How can a small protein grip a surface that is part greasy and part charged? This site on the flagellar protein FlgN, from a candidate division Zixibacteria bacterium, mixes leucines and isoleucines, which favor burial, with charged side chains, which need water or a polar partner.

Target sequence: MKLSPEIIRNLSEEQIQLLLELGELAKRESDLTEAIEINRRQADKVGLGRDREKVKYLIDDPELEYLLSVNKIREKEQVRDKIKSVLQSLISAGLGNLDIVERQAGNYGLKNWNK

Starting minibinder: MSEELKEKLKEFAKTNPKFKKLLESSEKNEEEFAVNLIELLIEEGRPGEDSEKIKKIAEEAIKYIKEQ

Computed backbone of the complex, before any changes:
């Protein structure tokens, strides 16, 4: 179901805030993903590679932690968890059939939750 | 909808093709523009140093539609 003036006029304040929060979180996740990729390419240039499993024992080294995006990866997972929570709240609020909600549910692996 | 808001959106359009397309369609209908802006902001988000301004823009567009 596409967003329309009629749908917007009937949204509660809670529903509006959930939709706006979904958009901000999705963008934050995307920005973190891009920053992690930039740092990964930088680490490759200096010979550290991309294998986080091999370097996880070095997470207490600040230079390695920054270059391998340890904190950004942790935040990205927290953001993804919050996105899933907001999507569930949107379903419970009766907005699960909006095209933008369905598309984001698919992007975050909740594709069949609406059914 | 204010000219200040439209000037701010022009800045975003420089780096986002979807915002550029939105501004190009704005001459037809203010309500249609507001709906499309809200949908774009929910779908794309606009975090960073301007995230609070973007949230206020979205809230103002929603208020405009609710008042029509």
């Amino acid at each position: 179901m596409k967003l329309s003036p009629e749908i917007i006029r009937n949204l509660s304040e809670e529903q509006i805030q959930l939709l706006l929060e979904l958009g901000e979180l999705a963008k934050r996740e995307s920005d973190l993903t891009e920053a992690i990729e930039i740092n990964r390419r930088q680490a490759d240039k200096v010979g550290l590679g991309r294998d986080r499993e091999k370097v996880k024992y070095l997470i207490d080294d600040p230079e390695l932690e920054y270059l391998l995006s340890v904190n950004k990866i942790r935040e990205k997972e927290q953001v993804r968890d919050k996105i899933k929570s907001v999507l569930q709240s949107l379903i419970s609020a009766g907005l699960g059939n909006l095209d933008i909600v369905e598309r984001q549910a698919g992007n975050y692996g909740l594709k069949n939750w609406n059914k | 909808m204010s000219e200040e808001l439209k000037e701010k959106l022009k800045e975003f359009a420089k780096t986002n093709p979807k915002f550029k397309k939105l501004l190009e369609s704005s001459e037809k209908n203010e309500e249609e523009f507001a709906v499309n802006l809200i949908e774009l902001l929910i779908e794309e988000g606009r975090p960073g140093e301007d995230s609070e301004k973007i949230k206020k823009i979205a809230e103002e567009a929603i208020k405009y539609i609710k008042e029509q």

All structures and binding effects here come from computation rather than measurement. Substitutions are always in the binder, and each variant is compared with the baseline, the best design so far.

## Positions 35 and 46

How would you describe the impact of Val35→Ser and Arg46→Leu on binding? Positive, the prediction says. Ser35 keeps valine's contact with target Ser4 and Pro5 but not Ile8. Loop residue 46 only grazes target Lys27 either way. Elsewhere, binder Glu39 gains packing and a backbone hydrogen bond with target Leu3, and binder Ile54 meets target Lys27. The smaller serine may let helix 3 settle differently, though neither substitution is tested alone. Both enter the baseline.

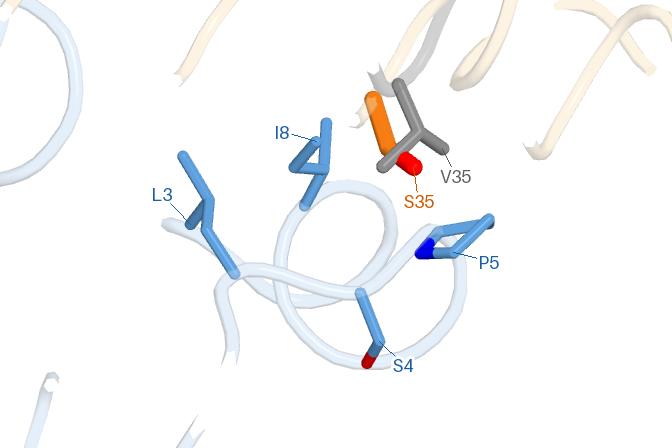
Val35→Ser near target Leu3, Ser4, Pro5 and Ile8, with the old side chain gray, the new orange and target residues blue. The close-ups each come from a single predicted structure, whose polar contacts are dashed; some don't hold up in repeat predictions, and the text doesn't count them.

## Positions 32 and 68

If Glu32→Arg and Gln68→Phe were the only differences from the baseline, would binding remain the same? No, it is predicted to decrease. Arg32 loses glutamate's faint contact with target Pro5, while Phe68, like glutamine, merely brushes target Arg9. Such marginal contacts do little to explain the decline.

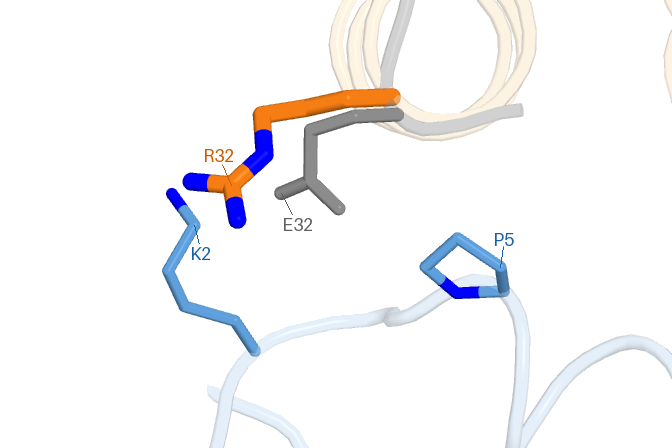
Glu32→Arg near target Lys2 and Pro5.

## Positions 46 and 66

Rate Leu46→Val with Lys66→His as positive, negative or null for affinity. Negative, by prediction. Position 46 still only grazes target Lys27. Lys66 hydrogen-bonds to the backbone of target Arg9 and Leu11 and lies against Ile16, whereas His66 bonds to the Ile8 backbone and rests on Arg9. Histidine may lack lysine's flexible reach.

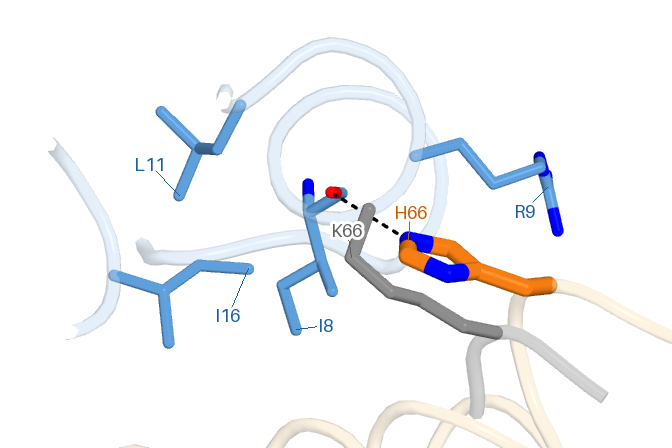
Lys66→His near target Ile8, Arg9, Leu11 and Ile16.

## Positions 42, 43, 51 and 65

What impact do Ile42→Tyr, Glu43→Met, Ser51→Ala and Ile65→Gln have on binding? A strongly negative one is predicted. No reliable complex emerges, so only the old contacts offer clues. Ile42 nestles against target Leu19, Leu22 and Ile100, Glu43 forms a salt bridge with target Arg103, Ser51 touches target Glu24, and Ile65 covers target Pro5 and Ile8. Crowding, lost charge and misplaced polarity could all contribute.

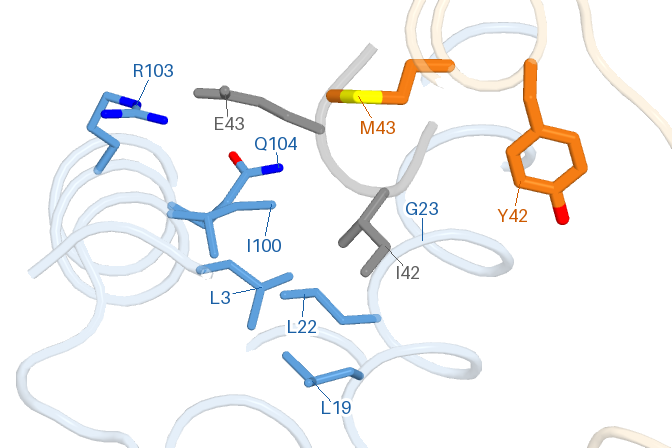
Ile42→Tyr and Glu43→Met laid onto the earlier design's pose, near target Leu19, Ile100 and Arg103.

## Positions 32, 42, 43 and 59

Would binding stay the same with Glu32→Pro, Ile42→Tyr, Glu43→Ala and Glu59→Asp? No, predicted binding falls sharply. The binder has no dependable placement. Proline may disrupt helix 3, Tyr42 may crowd target Leu19, Ala43 cannot pair with target Arg103, and Asp59 may fall short of target Leu20, which glutamate touches.

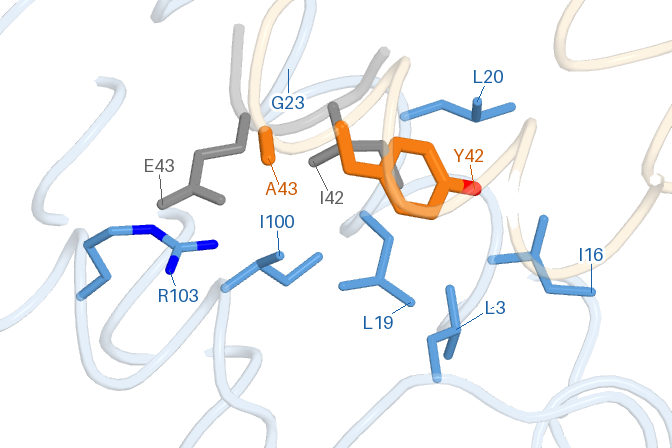
Ile42→Tyr and Glu43→Ala near target Leu19, Ile100 and Arg103.

## Positions 39, 43, 62 and 65

How would you rate Glu39→Arg, Glu43→Asp, Ile62→His and Ile65→Phe for affinity? Strongly negative, as modelled. The arrangement of the complex becomes uncertain. In the baseline, Glu39 bonds to the target's Leu3 backbone, Glu43 pairs with its Arg103, and both isoleucines meet its Ile8. Reversed charge, shorter reach and rigid rings are all plausible costs.

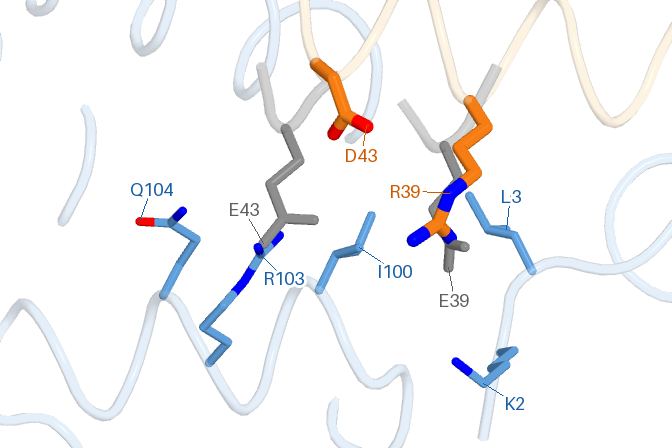
Glu39→Arg and Glu43→Asp near target Leu3, Ile100 and Arg103.

## Positions 43 and 46

How would you describe the effect of Glu43→Trp and Leu46→Asp? Very negative for predicted binding. Trp43 leans on target Arg103 without a salt bridge, and both it and binder Glu39 lose contact with target Ile100. Asp46 only skims target Lys27, as leucine does. Ring packing seems a poor replacement for charge pairing, though aspartate may share the blame.

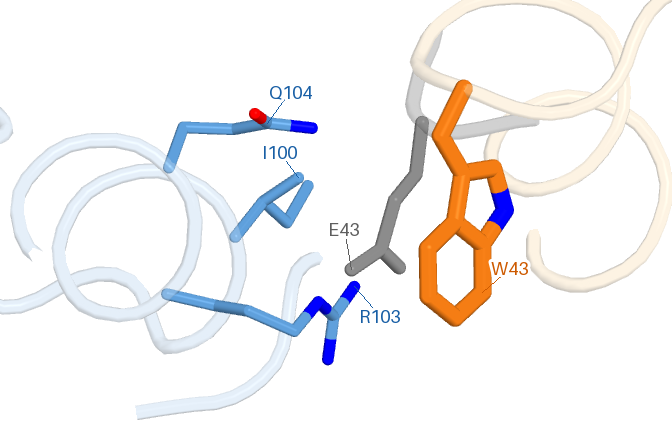
Glu43→Trp near target Ile100, Arg103 and Gln104.

## Positions 35 and 42

If only Ser35→Tyr and Ile42→Trp were introduced, would binding be unchanged? No, it is expected to drop steeply. Tyr35 adds contact with target Leu3 and Ile8 and bonds to the Leu3 backbone. Trp42 trades target Leu22 for Leu3 and bonds to the Leu19 backbone. However, binder Glu39 loses its hold on target Leu3 and Ile100, suggesting that the rings displace a useful neighbor.

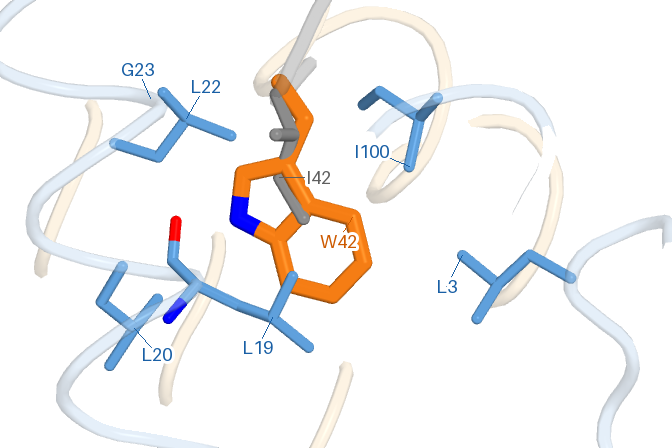
Ile42→Trp near target Leu3, Leu19, Leu22 and Ile100.

## Positions 35, 39, 43 and 44

Are Ser35→Asn, Glu39→Gln, Glu43→Asp and Glu44→Tyr positive, negative or null for affinity? Negative, the computation suggests. Asn35 reaches target Ile8 and takes over the Leu3 backbone bond, which Gln39 gives up. Asp43 keeps the salt bridge to target Arg103, but positions 39 and 43 both leave target Ile100. Tyr44 newly brushes target Lys27, while binder Ile54 loses it. Keeping the bridge is apparently not enough.

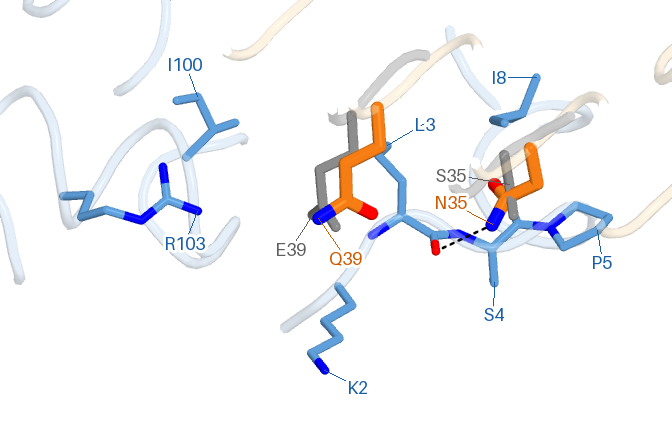
Ser35→Asn and Glu39→Gln near target Leu3, Ile8 and Ile100.

## Positions 32, 43, 49 and 68

What is the impact of Glu32→Asp, Glu43→Asn, Glu49→Ala and Gln68→Trp? Heavily negative for computed binding. Asn43 still touches target Ile100 but offers Arg103 a neutral hydrogen bond instead of a salt bridge. Asp32 and Ala49 lose faint contacts with target Pro5 and Lys27, respectively, and Trp68 stays marginal beside target Arg9. The lost charge pair is a likely contributor.

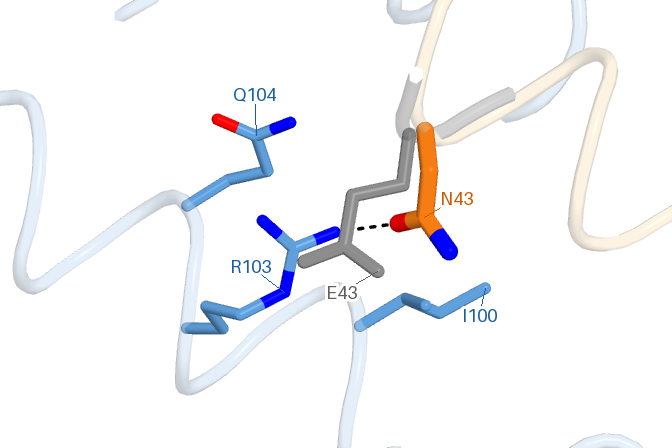
Glu43→Asn near target Ile100, Arg103 and Gln104.

## Positions 43, 46, 49 and 62

Would binding hold steady with Glu43→Gly, Leu46→Met, Glu49→Arg and Ile62→Tyr? No, a large decrease is predicted. No trustworthy binding geometry appears. Glycine removes the partner for target Arg103 and may loosen helix 3, while tyrosine may not fit where Ile62 meets target Ile8 and Ile16. The two loop positions have little contact to lose.

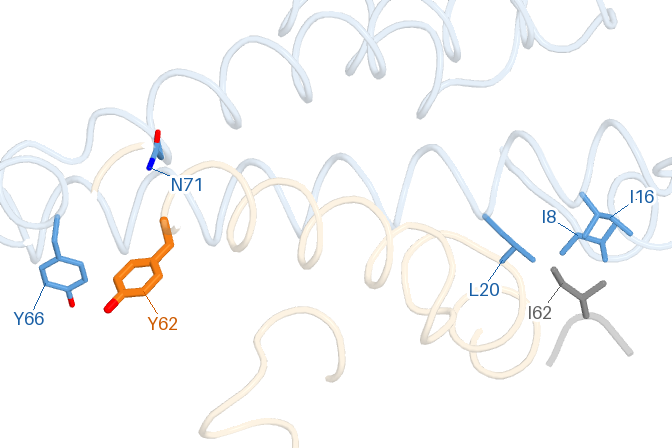
Ile62→Tyr laid onto the earlier design's pose, near target Ile8, Ile16 and Leu20.

## Positions 4, 26, 54 and 65

Rate Glu4→Lys, Ser26→Ala, Ile54→Gly and Ile65→Leu for affinity. Positive, by prediction. Positions 4 and 26 make no lasting target contact before or after, and Gly54 gives up target Lys27. Leu65 retains packing on target Pro5 and Ile8 but loses the backbone hydrogen bond with Arg9. Meanwhile, binder Ile38 reaches target Ile8, and binder Leu46 settles onto target Leu20 and Gly23. Better nonpolar packing may explain the gain, though no single substitution can be credited. All four join the baseline.

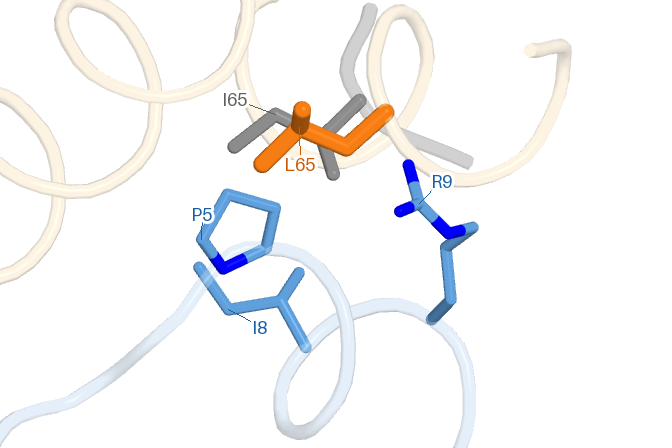
Ile65→Leu near target Pro5, Ile8 and Arg9.

## Positions 10, 12, 47 and 59

How would you describe the impact of Lys10→Glu, Phe12→Val, Pro47→Lys and Glu59→Lys? Strongly negative, in the prediction. The binder finds no convincing placement. Of the original residues, only Glu59 packs appreciably on the target, at Leu20, so contacts explain little. Replacing Phe12 in helix 1 or Pro47 in the loop might unsettle the binder's own fold.

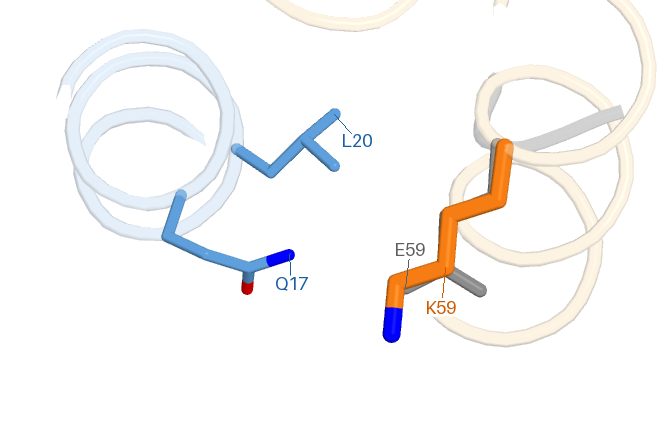
Glu59→Lys near target Gln17 and Leu20.

## Positions 46 and 66

If Leu46→Val and Lys66→Tyr were the only differences, would binding remain the same? No, modelled binding weakens greatly. The shorter Val46 leaves target Leu20, Gly23 and Glu24. Tyr66 keeps the target's Leu11 backbone bond and Ile16 contact, but only packs against Arg9. Binder Ile38 and Lys55 also lose packing. Binder Ile42 and Glu49 gain contacts, apparently too little to compensate.

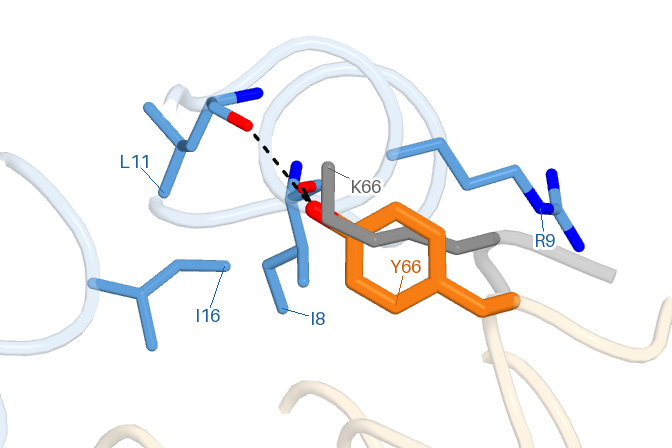
Lys66→Tyr near target Ile8, Arg9, Leu11 and Ile16.

## Positions 32 and 65

Are Glu32→Gln and Leu65→Phe positive, negative or null for affinity? Markedly negative, as computed. Gln32 loosens contact with target Pro5, while Phe65 adds target Arg9 to Pro5 and Ile8. Binder Ser35, Ile38 and Leu46 lose packing, and binder Glu52 approaches the like-charged target Glu24. The larger ring may shift the whole binder.

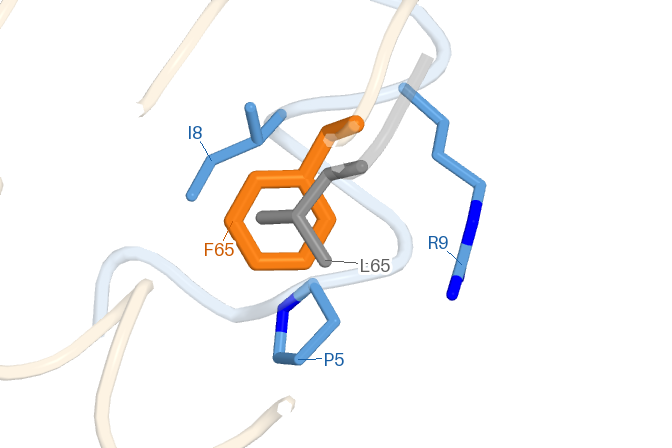
Leu65→Phe near target Pro5, Ile8 and Arg9.

## Positions 43 and 46

What effect do Glu43→Lys and Leu46→Met have on binding? A negative one is expected. Lys43 touches target Ile100 but puts positive charge beside Arg103, probably turning attraction into repulsion. Met46 keeps target Leu20 and Glu24 but loses Gly23, which may add to the cost.

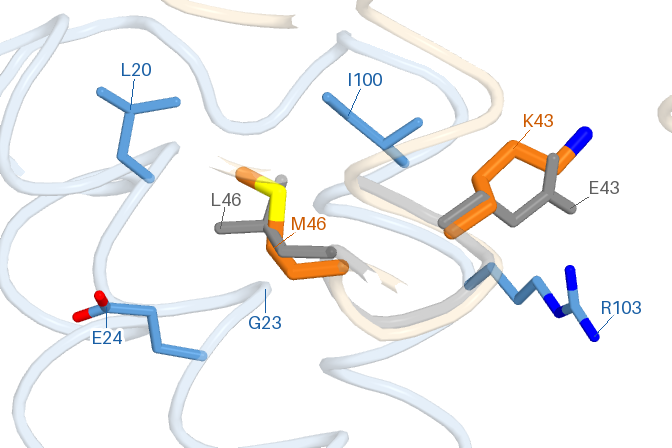
Leu46→Met and Glu43→Lys near target Leu20, Gly23, Glu24 and Arg103.

## Positions 42, 43, 45 and 47

Would binding be unchanged by Ile42→Leu, Glu43→Val, Gly45→Leu and Pro47→Tyr? No, predicted binding declines severely. The complex cannot be modelled with confidence. Valine cannot pair with target Arg103, and leucine reshapes the side chain facing target Leu19 and Ile100. Gly45 and Pro47 hardly touch the target but may set the loop's shape.

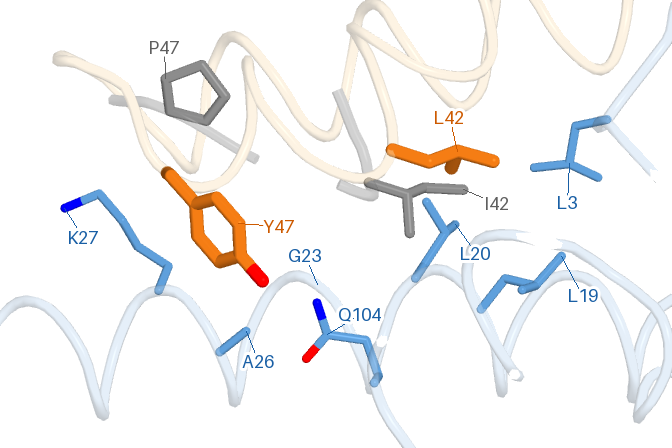
Ile42→Leu and Pro47→Tyr near target Leu19, Gly23 and Lys27.

## What the target wants

The best design carries Glu4→Lys, Ser26→Ala, Val35→Ser, Arg46→Leu, Ile54→Gly and Ile65→Leu. It is predicted to bind far better than the start, with a confidently modelled interface.

Final sequence: MSEKLKEKLKEFAKTNPKFKKLLESAEKNEEEFASNLIELLIEEGLPGEDSEKGKKIAEEAIKYLKEQ

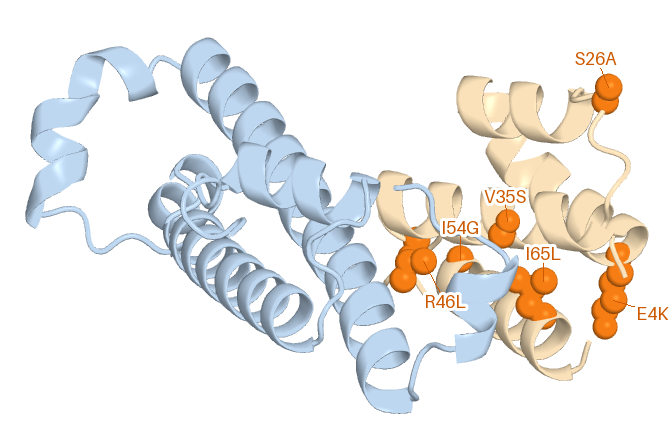
The whole final complex, with the target pale blue, the binder pale orange and side chains that differ from the start as orange spheres.

Because substitutions always come in groups, preferences at single positions are inferences. The predictions favor branched nonpolar side chains over the target's greasy patches: binder Ile38, Ile62 and Leu65 around target Ile8, binder Ile42 on target Leu19 and Ile100, and binder Leu46 on target Leu20 and Gly23. A small serine suits binder position 35, beside target Ser4 and Pro5.

They also favor long, charged partners for polar groups. Binder Glu31, Glu43 and Lys55 pair with target Arg9, Arg103 and Glu24, respectively. Binder Glu39 bonds to the target's backbone at Leu3, and binder Lys66 does so at Arg9 and Leu11.

They disfavor neutralizing or reversing the charge at binder position 43, shortening Leu46, and placing aromatic rings at 35, 42, 62, 65 or 66, where a ring's added contacts can come at the expense of others.